The target is a PBS lyase HEAT-like repeat-containing protein from Methanocella conradii, or possibly one domain of it: MQKDAPMEIRIMAIDALGEIGDSRAVEPLIELLKSDDYLYVRKRAAYTLYLFLKMEGLSDALRQKIMSHWRSWYLT

The starting binder is a nanobody (VHH) of 113 residues: QVQLQESGGGLVQAGGSLRLSCAASGNTSLLVVMGWYRQAPGKEREFVAAISRGGRTYYADSVKGRFTISRDNAKNTVYLQMNSLKPEDTAVYYCASVLGLYWGQGTQVTVSS

Here is the predicted structure of the unmutated complex.
Amino acid sequence: MQKDAPMEIRIMAIDALGEIGDSRAVEPLIELLKSDDYLYVRKRAAYTLYLFLKMEGLSDALRQKIMSHWRSWYLT
Amino acid sequence: QVQLQESGGGLVQAGGSLRLSCAASGNTSLLVVMGWYRQAPGKEREFVAAISRGGRTYYADSVKGRFTISRDNAKNTVYLQMNSLKPEDTAVYYCASVLGLYWGQGTQVTVSS
């Protein structure tokens, strides 16, 4: 029995959020980085958040929020 | 902010059909892959079906051939057509984003034998 959507579908959704580039995706992506059961999904969320850090116009508050969670993830 | 509202649940005899609807409002640009999950009493929530913005569909093995997911982009609405219902399909059905970030309140589906 499948309890969650297949990992491939979750990865596609994460990638689509990064491609759209709407900064409102930042908080949902942080939640995935913190709590998704699969390491590969968490890594994809981290990478997508990194792409947001490179965006012109990202607010300082969102930038700091990404950095606090992304750096912790990167060091583990 | 996104709001998801399910409708269409109810009581149906085994072998019957129901059509669930999920109306989305608010910041719907983030709803890139939408789906249905269900939770039966005493069980963990499980994936049922998903549909991408482009119309590609995915189904759990237990519902393939019986359930059809679709979407109407003009209405920001996702549907689940459930045919050949079995008592094992009895559950609360939730509309959600595939990433689990936004959830509706759920709609009860009860299939009697």

The site spans the target's N-terminal loop, Met1 to Pro6, and a mostly helical surface running from Ile9 to Leu32. The nanobody meets the loop with framework residues, notably Phe47, and the helices mainly with CDR1 and CDR3. Its residues are numbered sequentially, without an antibody numbering scheme.

All structures and binding outcomes here come from computation, and none has been measured. Each variant is compared with the parent sequence, meaning the best design up to that point.

The S29Q mutant should bind the target about as well as the parent sequence. In CDR1, Ser29 hydrogen-bonds to the target's Asp22, and the longer glutamine does the same, though the binder's Leu30 loses touch with target Leu17. The change is not kept.

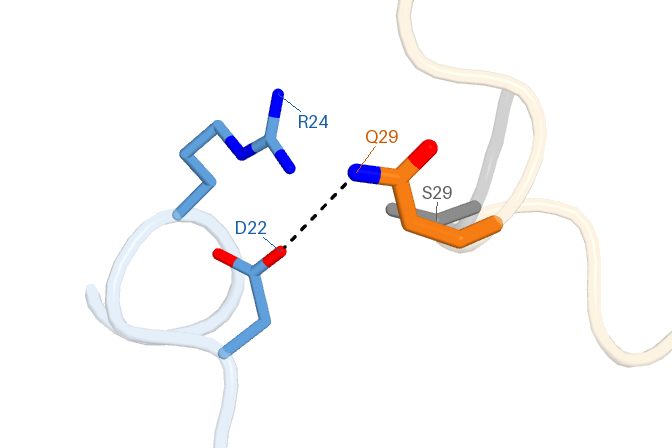
S29Q beside target Asp22 and Arg24, with the old side chain in gray, the new one in orange and target residues in blue. The close-ups each come from a single predicted structure, whose polar contacts are dashed; the description keeps to bonds found in a majority of the models.

Introduce V98I and what you get is no real shift in predicted binding. Val98 in CDR3 rests against the target's Ala5, Ile9 and Arg10. Isoleucine keeps Ala5 and Ile9 but gives up Arg10, while framework Tyr37 picks up target Asp4. The extra carbon seems only to trade contacts, so valine stays.

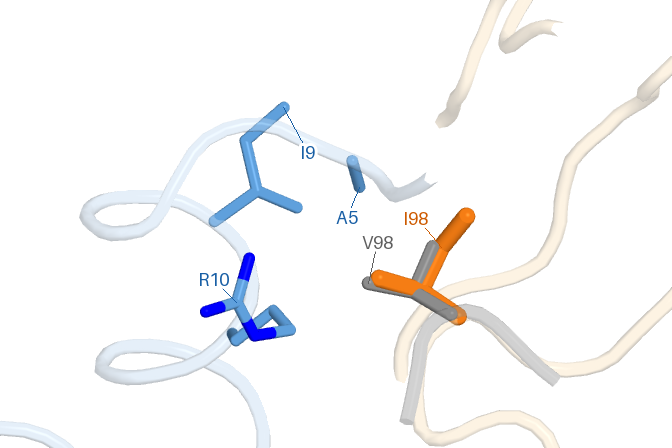
V98I with target Ala5, Ile9 and Arg10.

Given N27E, the variant is expected to roughly equal the parent sequence. The hydrogen bond from CDR1's Asn27 to target Arg24 becomes a salt bridge, and the binder's Ser29 also bonds to that arginine. Pairing charges may gain little where water competes for them, and the change is dropped.

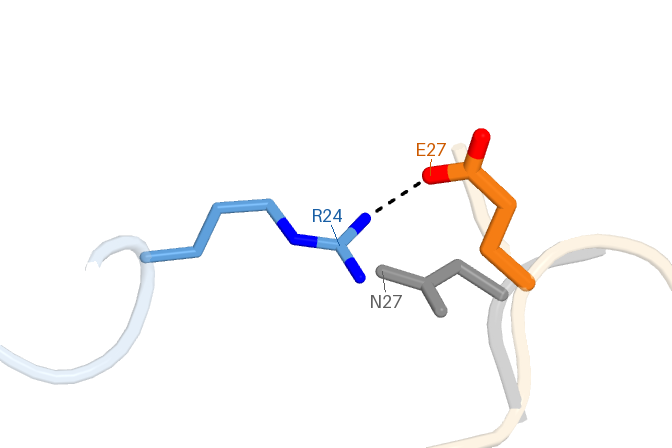
N27E at target Arg24, with the old binder laid onto the new pose.

When L101G is introduced, the modelled complex is about as tight as before. CDR3 loses Leu101's contact with target Pro28, and other contacts loosen around target Gln2, Lys3 and Arg10. New ones from CDR2 to target Ile9 and Met12 may compensate. Leu101 looks dispensable, but the parent sequence stands.

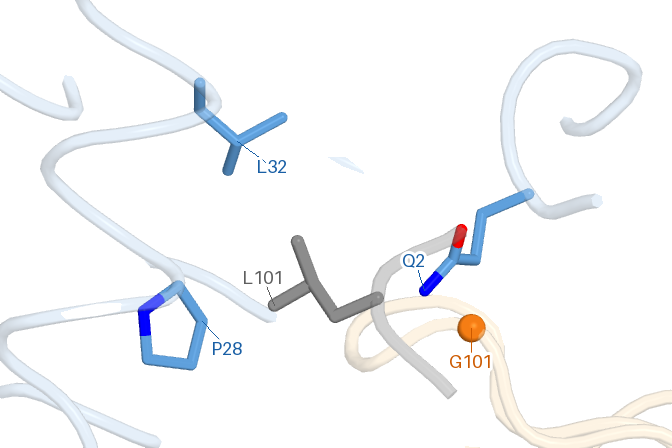
L101G with target Gln2, Pro28 and Leu32.

The R53V+Y59L+L99D variant is predicted to bind about as strongly as the parent sequence. The two CDR2 positions hardly engage the target before or after. Leu99 in CDR3, however, sits among target Arg10, Ala13, Ile14 and Leu32, a largely nonpolar patch. The pose shifts, and Asp99 instead meets target Met1 and makes a backbone hydrogen bond with Gln2. Moving the charge away from the patch may be what makes it tolerable. None of these changes is kept.

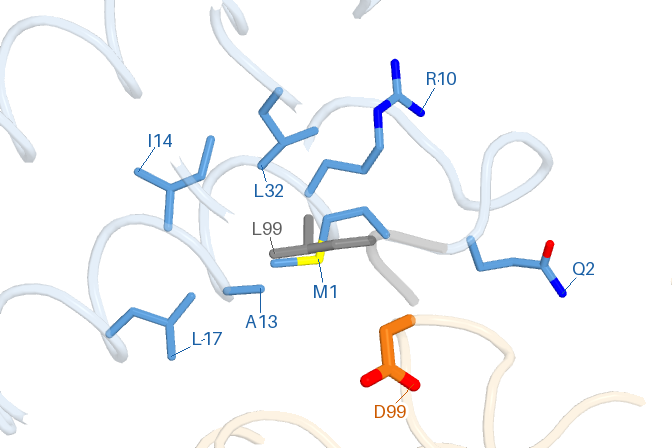
L99D with target Met1, Gln2, Arg10, Ala13, Ile14 and Leu32.

The Y58G+V98R+Y102W mutant should bind far less avidly than the parent sequence, and is set aside. It strips away CDR2's Tyr58, which leans on target Ile9, enlarges a peripheral CDR3 residue, and puts a long positive side chain where Val98 adjoins target Arg10. Crowding and repulsion are plausible, but no reliable pose emerges to show them.

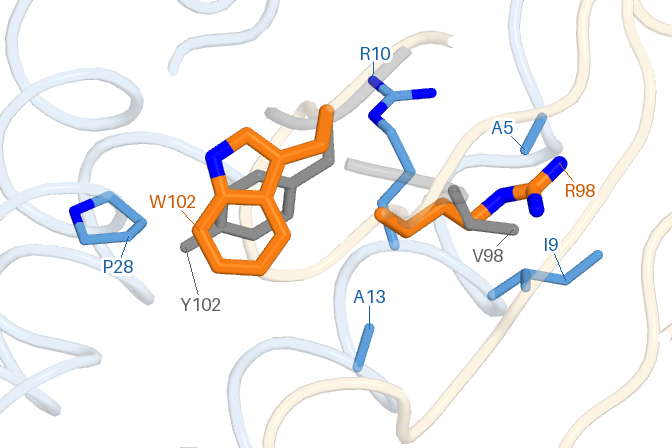
V98R and Y102W near target Ala5, Ile9, Arg10 and Pro28, with the variant laid onto the earlier design's pose.

Introduce N27R+L30Y+L99E and the prediction is a decline in binding, with no trustworthy pose. Arg27 would face the target's like-charged Arg24. Tyrosine would need to fit where CDR1's Leu30 nestles among target Leu17, Asp22, Arg24 and Ala25, and Glu99 brings charge toward the nonpolar patch. Any of these could contribute, and all are discarded.

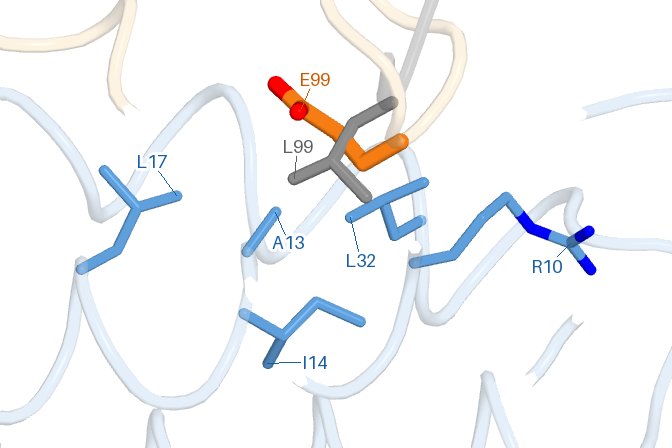
L99E with target Arg10, Ala13, Ile14, Leu17 and Leu32.

Given L30G, the variant is expected to fall short of the parent sequence. Its placement is uncertain, but this time the change stands alone. Glycine has no side chain to cover target Leu17 or the stem of Arg24, and it probably loosens CDR1 as well. Leu30 stays.

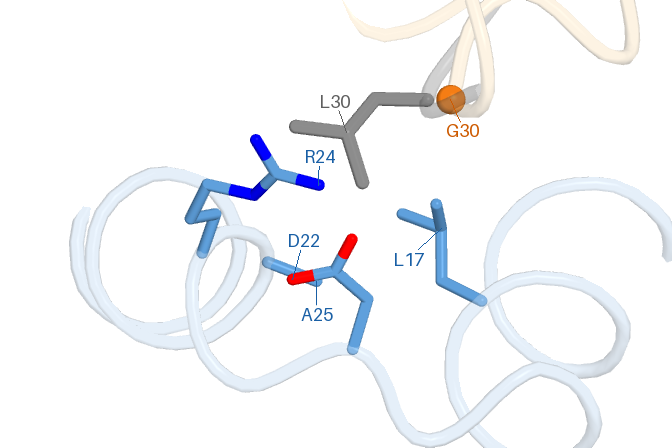
L30G by target Leu17, Asp22, Arg24 and Ala25, with the variant laid onto the earlier design's pose.

When S29Q+L99I+L101K is introduced, the predicted complex is tighter, and this becomes the parent sequence. Ile99 holds on to target Arg10, Ala13 and Leu32 and exchanges Ile14 for Leu17, which the binder's Leu30 releases. Gln29 only skims the target and Lys101 has no lasting contact, while CDR2's Ala50 and Ser52 reach target Ile9 and Met12. S29Q was neutral alone, which points toward CDR3, but the credit cannot be assigned to one change.

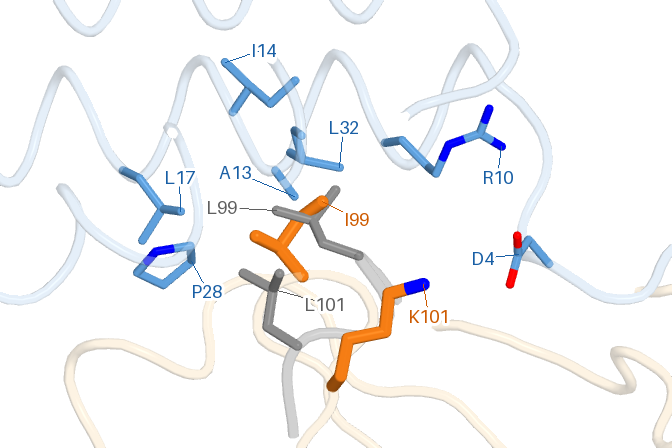
L99I and L101K with target Arg10, Ala13, Ile14, Leu17, Pro28 and Leu32.

The G100M variant is predicted to bind more strongly than the parent sequence, and is carried forward. Gly100 in CDR3 merely grazes target Pro28, whereas methionine lies across Leu17, Ala25 and Pro28. A flexible, nonpolar side chain seems well suited to this previously underused surface. The binder's Leu30 and Ile99 also regain target Leu17 and Ile14 respectively, although Asn27 loses its hydrogen bond.

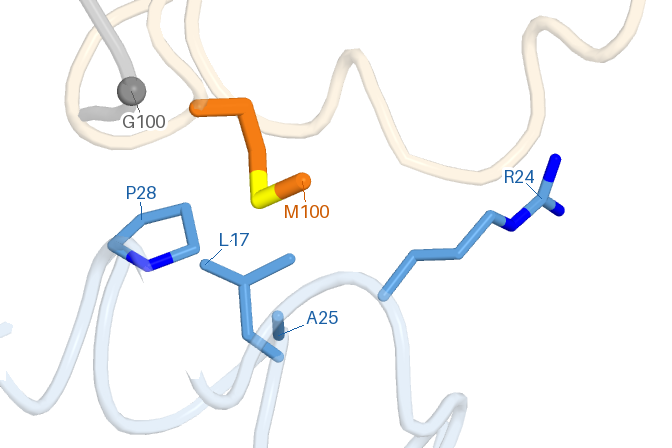
G100M with target Leu17, Arg24, Ala25 and Pro28.

The A50L+V98P+I99L mutant should bind much less avidly than the parent sequence, and is not retained. No dependable pose is found. Leucine at 99 was accommodated in the starting design, so suspicion falls more on the others: Leu50 may crowd target Ile9, and proline may distort CDR3 where Val98 meets target Ala5 and Arg10.

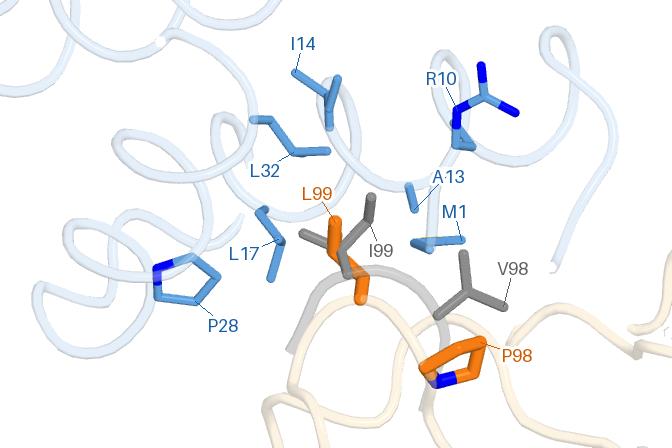
I99L and V98P with target Arg10, Ala13, Ile14, Leu17 and Leu32.

Introduce L30V+V32Y+V98W and what you get is a steep decline in predicted binding, so the parent sequence stands. Val32 in CDR1 fits against target Ala13, Ala16 and Leu17, and Val98 against Ala5 and Arg10. Large rings at these close approaches could prop the proteins apart, while valine shortens the reach of position 30. Without a credible pose, this remains inference.

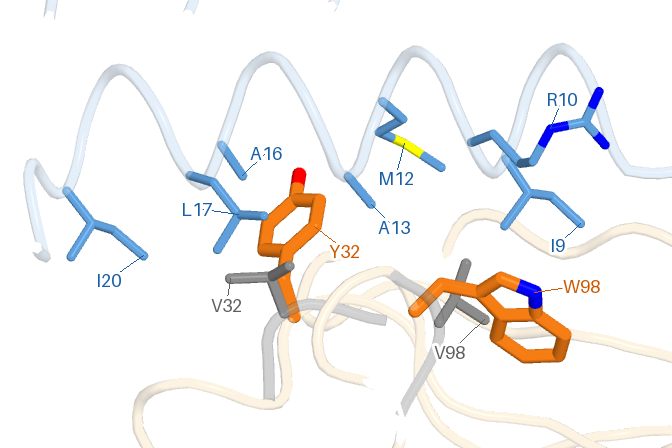
V32Y and V98W with target Ile9, Arg10, Ala13, Ala16 and Leu17.

Given R56K+V98A+K101D, the variant is expected to bind less well than the parent sequence, and is dropped. In CDR2, Lys56 fails to hold Arg56's contact with target Met12. Ala98 only brushes the target, and position 101 stays marginal. Framework Phe47 shifts toward target Ile9, losing Asp4 and its backbone hydrogen bond to Gln2. A looser grip on the N-terminal loop may be part of the cost.

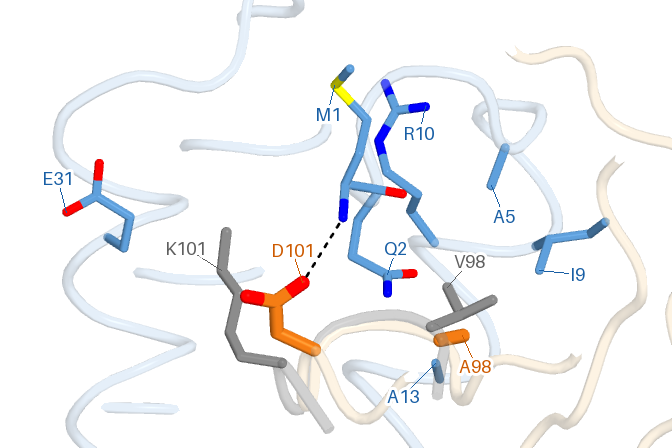
V98A and K101D with target Met1, Ala5, Ile9, Arg10, Ala13 and Glu31.

When L30G+M100G+K101L is introduced, the predicted complex is much weaker, with no well-defined pose. This fits the earlier single changes at 30 and 100, where glycine was the poorer choice each time. Both side chains cover target Leu17, and restoring leucine at 101 does not make up for them. The variant is discarded.

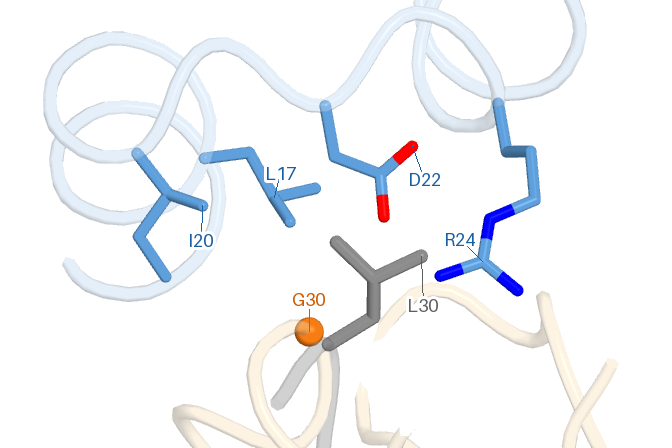
L30G with target Leu17, Ile20, Asp22 and Arg24.

The L30I+R56I+Y58S variant is predicted to bind more strongly, and becomes the parent sequence. Ile30 keeps target Asp22 and Arg24 but lets go of Leu17. Ile56 offers target Met12 a wholly nonpolar partner, and the small Ser58 touches Pro6 where tyrosine touched Ile9. The binder's Asn27 recovers its hydrogen bond to target Arg24, which Met100 now contacts too. The fit may be better overall, but no single change is isolated.

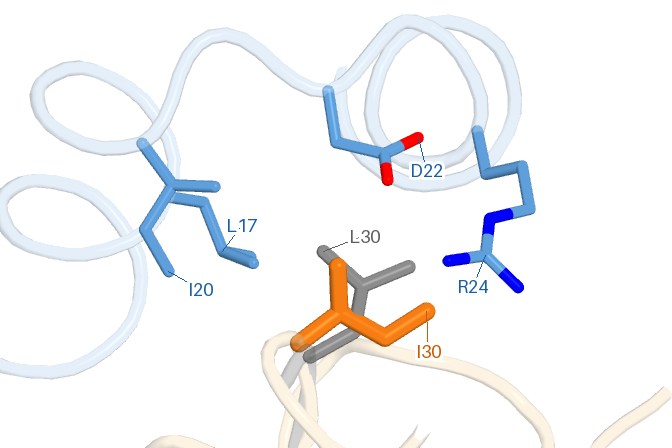
L30I with target Leu17, Ile20, Asp22 and Arg24.

The I30V+V33G+S52N mutant should bind less avidly than the parent sequence, and is not kept. Val30 retains target Asp22 but misses Arg24, and Gly33 abandons CDR1's contact with target Ile9 and Ala13. Asn52 in CDR2 remains peripheral. The binder's Gln29 and Val98 gain contacts as Asn27 and Ala50 lose theirs, so trimming the two nonpolar side chains is a likely, though unproven, cause.

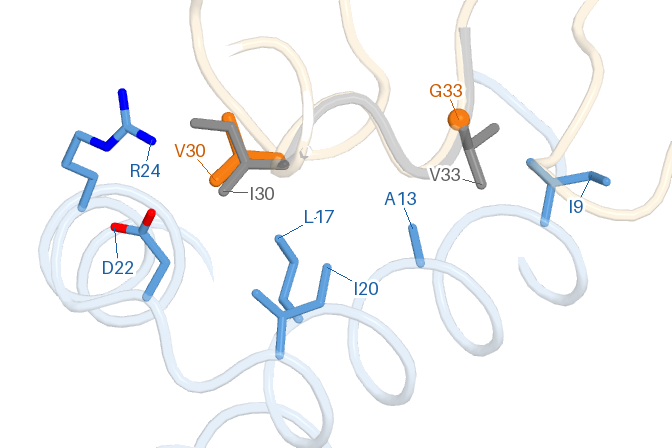
I30V and V33G with target Ile9, Ala13, Asp22 and Arg24.

Introduce I99K and the prediction is a sharp drop in binding, with the binder's placement left uncertain. Ile99 is surrounded by target Arg10, Ala13, Ile14, Leu17 and Leu32. Lysine would put a positive charge into that greasy patch beside an arginine, and apparently finds no alternative arrangement as Asp99 did. Isoleucine stays.

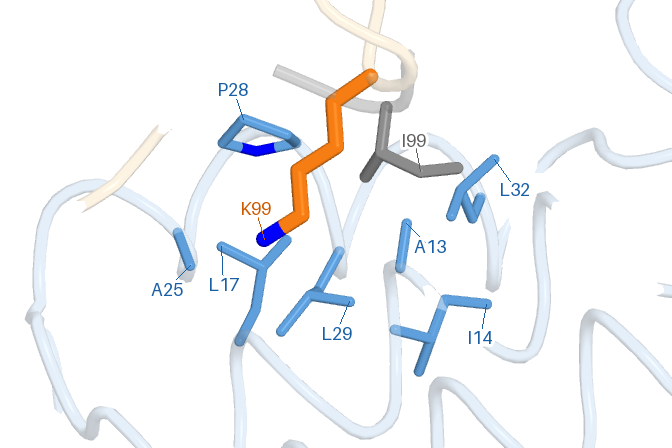
I99K among target Ala13, Ile14, Leu17, Pro28 and Leu32, with the variant laid onto the earlier design's pose.

Given N27G, the variant is expected to roughly match the parent sequence. Glycine gives up Asn27's hydrogen bond and most of its contact with target Arg24. Together with N27E, this suggests that the polar pairing contributes little. The change is not adopted.

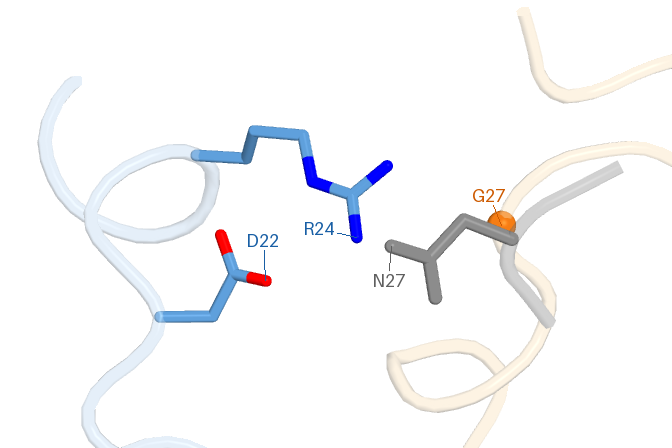
N27G with target Asp22 and Arg24.

The best design overall carries S29Q+L30I+R56I+Y58S+L99I+G100M+L101K. It is predicted to bind far better than the starting nanobody, with moderate confidence in the modelled interface.

Its sequence is: QVQLQESGGGLVQAGGSLRLSCAASGNTQILVVMGWYRQAPGKEREFVAAISRGGITSYADSVKGRFTISRDNAKNTVYLQMNSLKPEDTAVYYCASVIMKYWGQGTQVTVSS

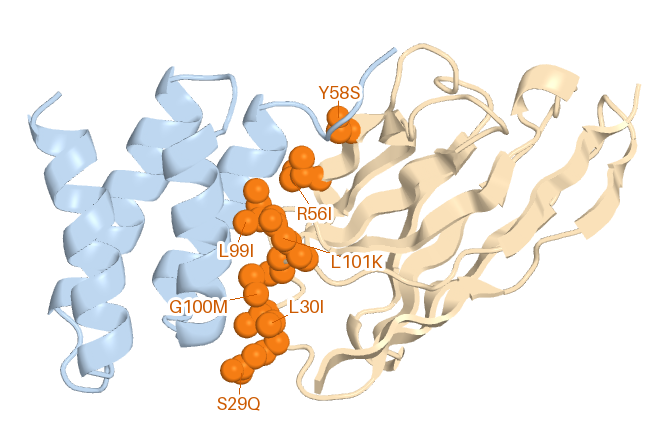
The final complex, with the target in pale blue, the binder in pale orange and side chains that differ from the start as orange spheres.

For this target, the predictions favor nonpolar coverage of the helical surface. Binder position 99 does best with a branched hydrophobic residue against target Ala13, Ile14, Leu17 and Leu32, and position 100 with a methionine reaching Leu17, Ala25 and Pro28. Position 30 wants leucine or isoleucine beside target Asp22 and Arg24. Compact valines at 32, 33 and 98 complete the core, and Ile56 and Ser58 accompany an improvement as part of a group. Framework Phe47 holds the target's N-terminal loop, helped by Tyr37, Glu44 and Glu46, though none of these is varied.

Binder positions 27, 29 and 101 look forgiving, with little predicted reward for a salt bridge at 27. The predictions argue most directly against lysine at 99 and glycine at 30 or 100. On the less certain evidence of combined changes, they also discourage bulky residues at 32 and 98, proline at 98, and paring back the valines at 33 and 98.